# Recognition of TadE by a nanobody

The target was the pilus assembly protein TadE from Micrococcales, possibly represented by just one of its domains. The site centred on a helix rich in charged residues and the loop leading into it.

Target sequence: MLFFLAIVQLALAQHVRNTLIDAAASGARYGTLADRGSPDARDRTVQLITAALTPEFARDVETRETTYQGIRTLEVTVRAPLPVVGFIGPQALLEVKGHAAIQP

Starting nanobody (VHH): QVQLVESGGGLVQAGDSLRLSCAASGRTEIILTMGWFRQAPGKERERVASISSLGDVTDYADSVKGRFTISRDNAKRTLYLQMNTLKPEDTAVYYCAARTFPPTTYWGQGTQVTVSS

Predicted structure:
């Protein structure tokens, strides 16, 4: 039934999105700890996504330093395909970001 | 367990170049982020440079940007630090570090770099 498949699609998309958000946030915080930086944030994010989902969702993890309300911030961006369950339609890309303040 | 062995240190004059190497050996743990740290006498250990598992993200301390280049060869499980335009302030023991999954940090024994004026 198409209605049931649509509900499953929404549930999968929400699960993936929430998992990516959590991984990006955790990776960003990890990269701001003492003796760590952007390479640590990137690698931690990839590992968290791979452990919770599959490596397919960890293929596009980027980092950058930015400023948020005057505070230096490490930003982790994850872009991944939207999971689909047999539906016809345009392929969508999930993009999520996680942030953590960089201590001076 | 992962073992890290640094090499390439020595005594050089200001303006010279050195290349440090760090060979990683050991068994089951996956090596992710690697980096170089240094500690001068009477000072705290500081991060010099770090590099992601695939080599696509690097980070450098401000004091070495433009002079030092970190790289890695994952086929050889070796980390490198090319140090150009060395200054006496770069004199320190240089340590290789590797972060693994599950999260553990392994340290090498260090290699001395001495830069005379």

No binding measurements enter this account; every structure and effect was predicted. Numbering is sequential along each chain rather than by an antibody scheme. Each variant was made from, and compared with, the best design so far, called the template.

At the outset, the binder's CDR1 and CDR2 loops lay against target residues Ser38, Pro39, Asp40, Arg42, Asp43 and Gln47. CDR3 reached the target's Asp35, Arg36, Asp40 and Gln47.

## 1. p.Val57Met/p.Phe101Tyr/p.Pro103Asp

Against TadE, p.Val57Met/p.Phe101Tyr/p.Pro103Asp made for a better predicted binder. In CDR2, Met57 packed against target Ser38, Pro39 and Arg42, as valine had, while in CDR3 Tyr101 kept the contact with target Gln47.

Pro103 had only grazed target Arg44, whereas Asp103 packed against and hydrogen-bonded to target Tyr30 and formed a salt bridge with Arg36. The binder's neighbouring Pro102 gained a backbone hydrogen bond to target Arg44. These polar contacts plausibly helped, although no substitution could be credited alone. The variant became the template.

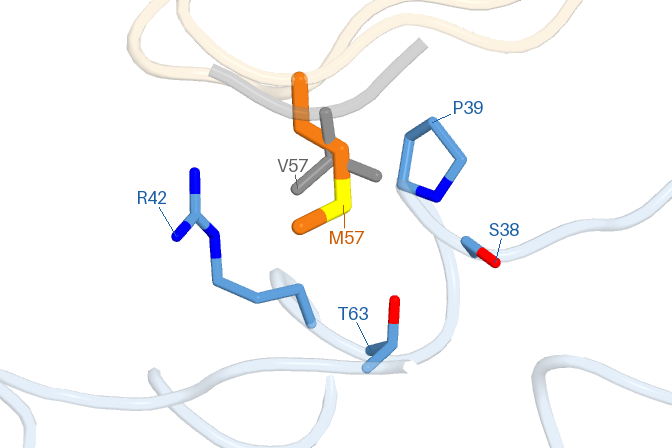
Position 57 in p.Val57Met, with the old side chain gray, the new one orange, and target Ser38, Pro39, Arg42 and Thr63 blue. Throughout, dashed lines are the polar contacts of just the one model drawn; the text goes by what most predictions agree on, which may be fewer bonds.

## 2. p.Asp59Thr

The CDR2 substitution p.Asp59Thr fell far short of the template in predicted binding. Threonine packed on target Pro39 just as aspartate had, and the binder's framework Arg47 gained a hydrogen bond to the backbone of target Arg36. A negative charge had been removed, but the contacts did not explain so large a loss. Asp59 was retained.

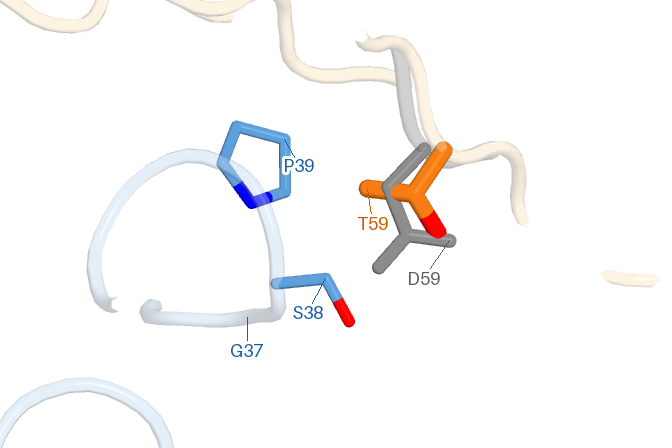
The p.Asp59Thr substitution beside target Gly37, Ser38 and Pro39.

## 3. p.Ser52Asp

With p.Ser52Asp, modelled binding held about steady. This CDR2 position still packed on target Pro39, and the new carboxylate formed a salt bridge with Arg42 while coming close to the like-charged Asp43. Attraction and repulsion may have cancelled on this mixed-charge surface. The template kept Ser52.

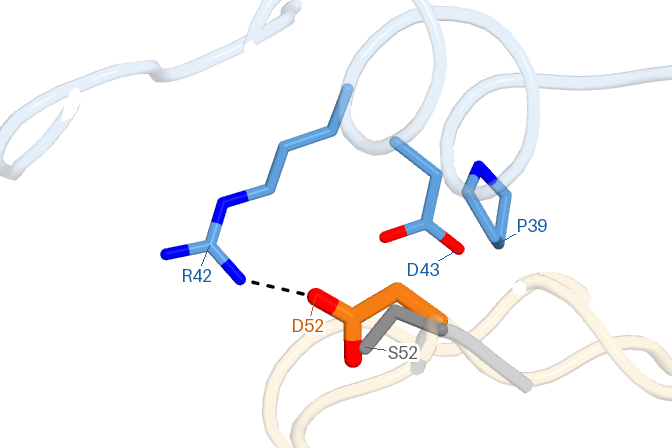
The p.Ser52Asp substitution with target Pro39, Arg42 and Asp43.

## 4. p.Ile51Val/p.Arg99Trp/p.Pro102Gln

The p.Ile51Val/p.Arg99Trp/p.Pro102Gln variant looked, in prediction, like a worse binder than the template. Position 51 in CDR2 remained in marginal contact with target Pro39. In CDR3, Arg99 had formed a salt bridge with target Asp40 and a hydrogen bond to the backbone of Asp35; tryptophan kept only the packing against Arg36. Gln102 made no stable contact, forfeiting the backbone bond to target Arg44.

The binder's Asp103 gained a salt bridge with target Arg44 but lost its hydrogen bond to Tyr30, and binder Leu32 left target Gln47. The disturbed CDR3 network was a likely cause, and the set was discarded.

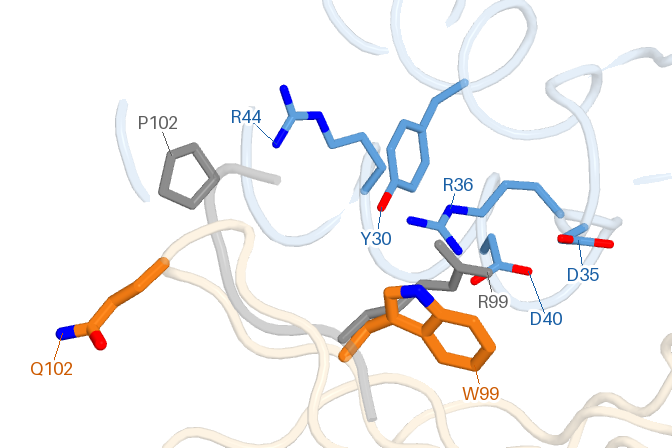
The p.Arg99Trp and p.Pro102Gln substitutions among target Tyr30, Asp35, Arg36, Asp40 and Arg44.

## 5. p.Arg99Leu

On its own, p.Arg99Leu appeared to hurt predicted binding severely. Leucine packed on target Tyr30 but gave up arginine's contacts with Asp35, Arg36 and Asp40. A new hydrogen bond from binder Thr105 to target Arg36 did not compensate. Arginine's polar bonds seemed to be worth more than any repulsion from the nearby target Arg36, and Arg99 stayed.

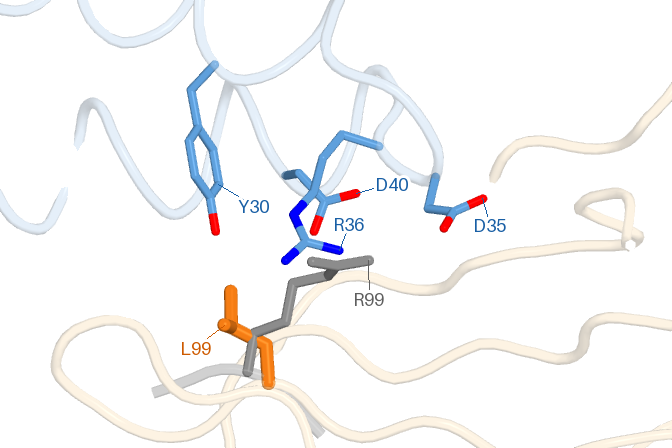
The p.Arg99Leu substitution near target Tyr30, Asp35, Arg36 and Asp40.

## 6. p.Leu32Phe

Against the target, p.Leu32Phe made for an essentially unchanged binder in the model. Leu32 in CDR1 packed on target Gln47, and the larger ring reached Asp43 as well. Extra nonpolar contact with a charged residue apparently offered little, and leucine was kept.

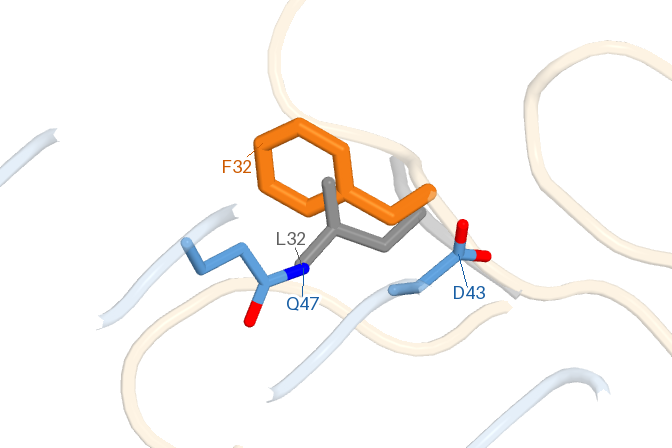
The p.Leu32Phe substitution against target Asp43 and Gln47.

## 7. p.Ser53Gly/p.Met57Ile/p.Asp103Pro

The set p.Ser53Gly/p.Met57Ile/p.Asp103Pro was predicted to underperform the template by a wide margin. In CDR2, Gly53 kept the backbone hydrogen bond to target Asp43 but lacked serine's side-chain bond, while Ile57 touched the same residues as methionine. Restoring Pro103 removed the contacts with target Tyr30 and Arg36, and binder Pro102 lost its bond to target Arg44.

Undoing these CDR3 contacts probably mattered, though glycine might also have loosened CDR2. None of the three was carried forward.

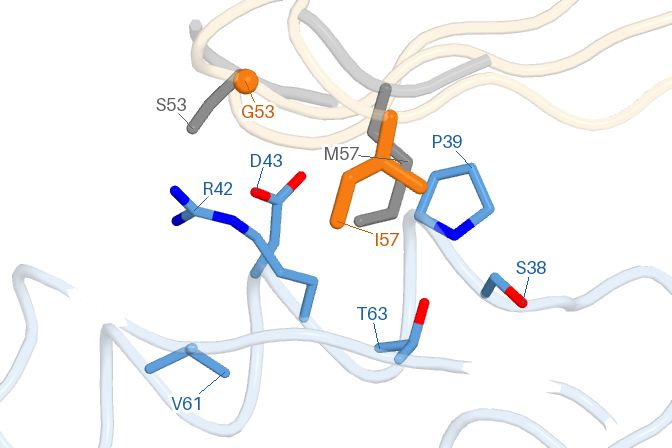
The p.Met57Ile and p.Ser53Gly substitutions with target Ser38, Pro39, Arg42, Asp43, Val61 and Thr63.

## 8. p.Asp56Tyr

When p.Asp56Tyr was tried, computed binding dropped sharply. Asp56 in CDR2 had formed a salt bridge with target Arg42, but the variant could not be placed reliably on the target, so its contacts were unknown. Either lost charge or added bulk could have been responsible. The template was unchanged.

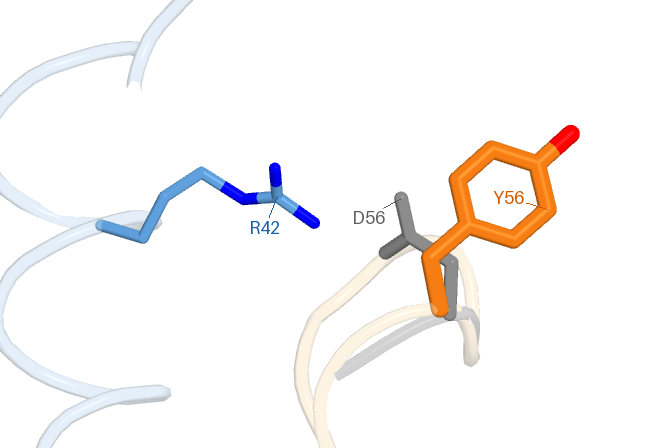
The p.Asp56Tyr variant laid onto the earlier design's pose, beside target Arg42.

## 9. p.Thr33Met/p.Ser52His/p.Asp103Trp

The p.Thr33Met/p.Ser52His/p.Asp103Trp variant looked like a far worse binder in the model, which found no convincing arrangement for the complex. Thr33 in CDR1 had packed on target Pro39 and Asp40 and bonded to Asp43 through both backbone and side chain. Binder Ser52 had rested on target Pro39, and binder Asp103 had engaged target Tyr30 and Arg36. Larger side chains may have crowded these sites or broken their polar bonds, but the effects could not be separated. The set was dropped.

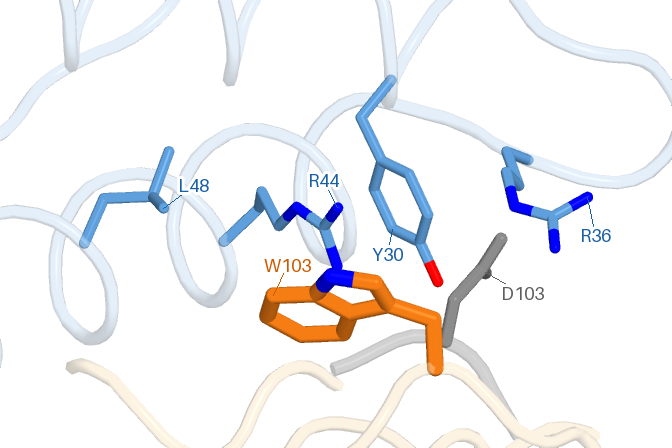
Position 103 of the variant carrying p.Asp103Trp, laid onto the earlier pose, with target Tyr30, Arg36, Arg44 and Leu48.

## 10. p.Ile51Val

Taken alone, p.Ile51Val seemed neutral for predicted binding. Both side chains merely brushed target Pro39, so removing one carbon changed little. This suggested that the loss in variant 4 came from its CDR3 substitutions. Ile51 remained.

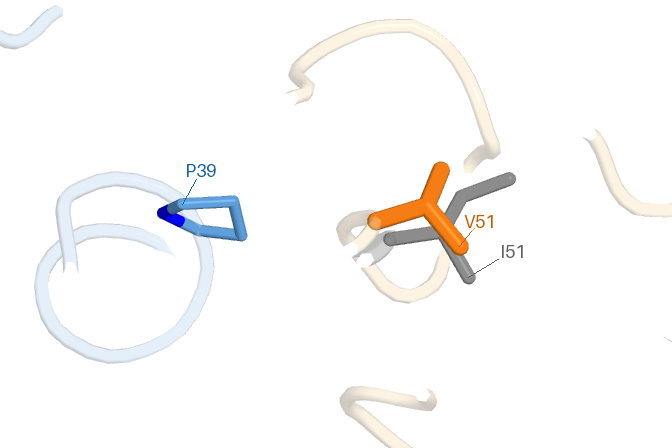
The p.Ile51Val substitution near target Pro39.

## 11. p.Leu54Arg

Against TadE, p.Leu54Arg made for a better binder by prediction. Leu54 in CDR2 had touched target Arg42 in the starting design but had no persistent contact in the template. The longer arginine hydrogen-bonded to the backbone of target Ala58, a gain that apparently outweighed its proximity to the like-charged Arg42. This variant became the template.

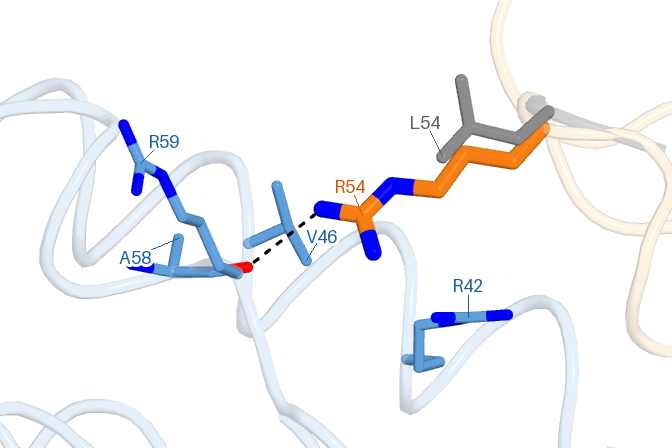
The p.Leu54Arg substitution with target Arg42, Val46, Ala58 and Arg59.

## 12. p.Leu32Tyr/p.Ser53Gly/p.Arg99Glu

The set p.Leu32Tyr/p.Ser53Gly/p.Arg99Glu ranked far below the template in modelled binding. Tyr32 added packing on target Asp43 to that on Gln47, and Gly53 again kept only the backbone bond to Asp43. In this template, binder Arg99 formed salt bridges with both target Asp35 and Asp40. Glutamate paired with Arg36 instead and brought negative charge close to Asp40.

Binder Asp103 also lost its hold on target Tyr30, while binder Arg47 came to rest on target Asp35. The charge reversal was a likely contributor, though not isolated. The set was not kept.

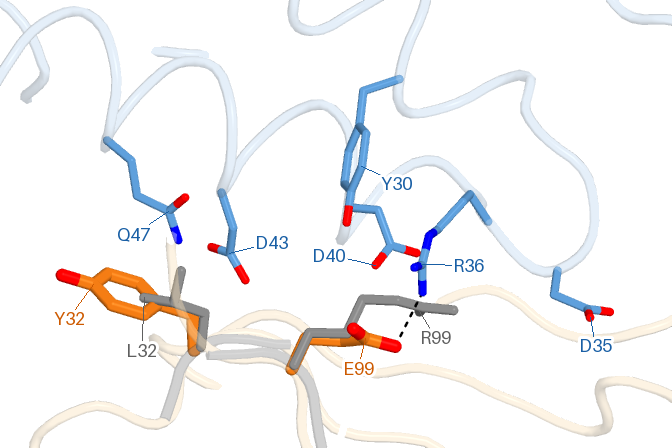
The p.Arg99Glu and p.Leu32Tyr substitutions with target Tyr30, Asp35, Arg36, Asp40, Asp43 and Gln47.

## 13. p.Arg54Asp/p.Asp59Thr/p.Arg99Leu

With p.Arg54Asp/p.Asp59Thr/p.Arg99Leu, predicted binding fell steeply, and no dependable binding mode emerged. The replaced residues had contacted the target's Ala58 backbone, Pro39 and the Asp35/Asp40 pair, respectively. The last two substitutions had each been very unfavourable alone, so little could be inferred about aspartate at position 54. The template stood.

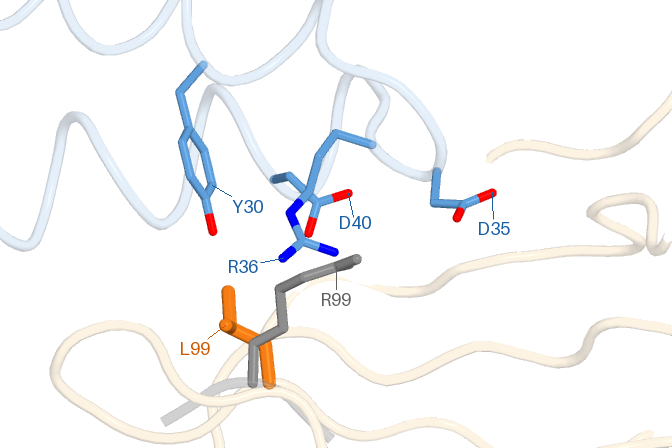
The p.Arg99Leu substitution of this variant, with target Tyr30, Asp35, Arg36 and Asp40.

## 14. p.Asp56Gln

The p.Asp56Gln variant looked like a far weaker binder in the computation, and its position on the target was uncertain. Glutamine is polar and smaller than tyrosine, yet it likewise cannot form a salt bridge with target Arg42. The two results together pointed to a need for the charge, although a need for aspartate's short shape was not excluded. Asp56 was retained.

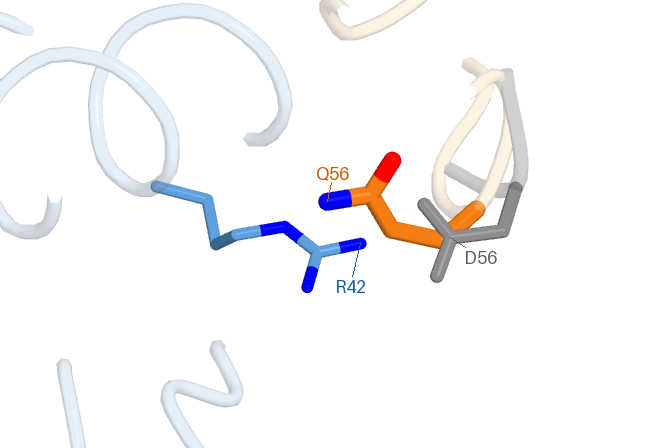
The p.Asp56Gln variant laid onto the earlier design's pose, next to target Arg42.

## 15. p.Ser53Ala

The substitution p.Ser53Ala appeared to help predicted binding. Alanine gave up serine's side-chain hydrogen bond to target Asp43 and kept the backbone bond, so the contacts did not explain the gain. The hydroxyl was evidently dispensable. Glycine had made the same contact in two poor variants, but always alongside other substitutions; alanine may have restrained the loop better. The variant became the template.

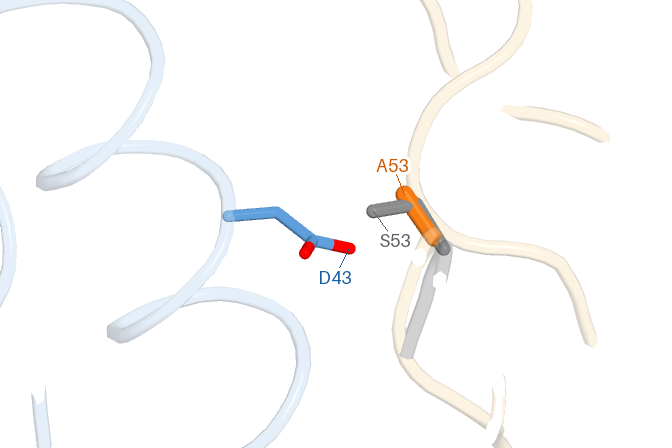
The p.Ser53Ala substitution beside target Asp43.

## 16. p.Leu32Arg

Against the target, p.Leu32Arg made for a worse predicted binder. Arginine exchanged leucine's packing on target Gln47 for packing and a salt bridge with Asp43, and binder Tyr101 lost its packing on target Arg44. Since phenylalanine had kept the Gln47 contact and been tolerated, the lost packing may have cost more than the ion pair returned. Leu32 stayed.

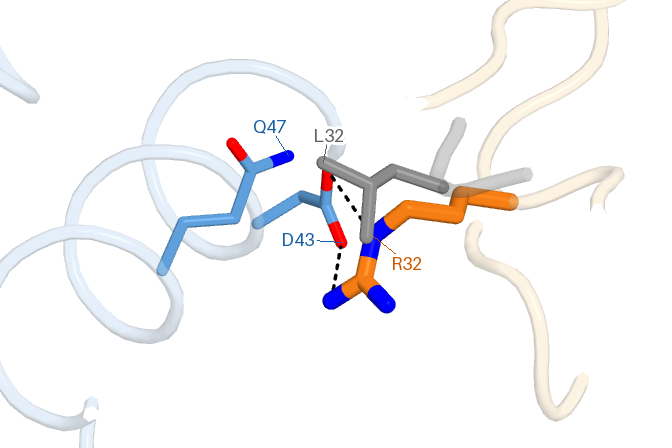
The p.Leu32Arg substitution with target Asp43 and Gln47.

## The final design and what the site favoured

Variant 15 was the best overall, carrying p.Ser53Ala/p.Leu54Arg/p.Val57Met/p.Phe101Tyr/p.Pro103Asp. It was predicted to bind far better than the starting nanobody, through a confidently modelled interface.

Final sequence: QVQLVESGGGLVQAGDSLRLSCAASGRTEIILTMGWFRQAPGKERERVASISARGDMTDYADSVKGRFTISRDNAKRTLYLQMNTLKPEDTAVYYCAARTYPDTTYWGQGTQVTVSS

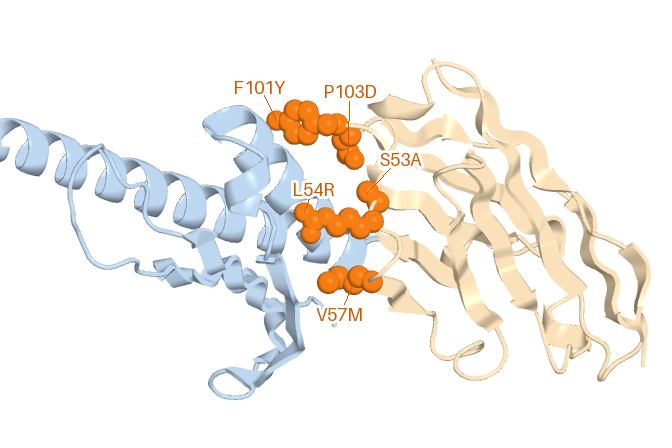
The final complex, with the target pale blue, the binder pale orange, and side chains that differ from the start as orange spheres.

The predictions favoured a binder that matched the site's charges locally. The clearest preferences were for aspartate at 56, opposite target Arg42, and arginine at 99, facing target Asp35 and Asp40. Aspartate at 59 was also strongly preferred to threonine, for reasons the contacts left open. Arginine at 54, reaching the target's Ala58 backbone, and alanine at 53, bonded through its backbone to target Asp43, each improved predicted binding.

Other positions were supported only in combination. Binder Thr33 bonded to target Asp43, and Met57 covered target Ser38, Pro39, Arg42 and Thr63. In CDR3, Tyr101 packed on target Arg44, Gln47 and Leu48, Pro102 bonded through its backbone to Arg44, and Asp103 engaged Tyr30 and Arg36.

Position 32 suited a hydrophobic side chain resting on target Gln47, while 51 tolerated valine and 52 aspartate. The predictions argued against removing the charges at 56, 59 or 99, enlarging 33, 52 and 103 together, and adding salt bridges that displaced existing packing or brought like charges together without a net gain.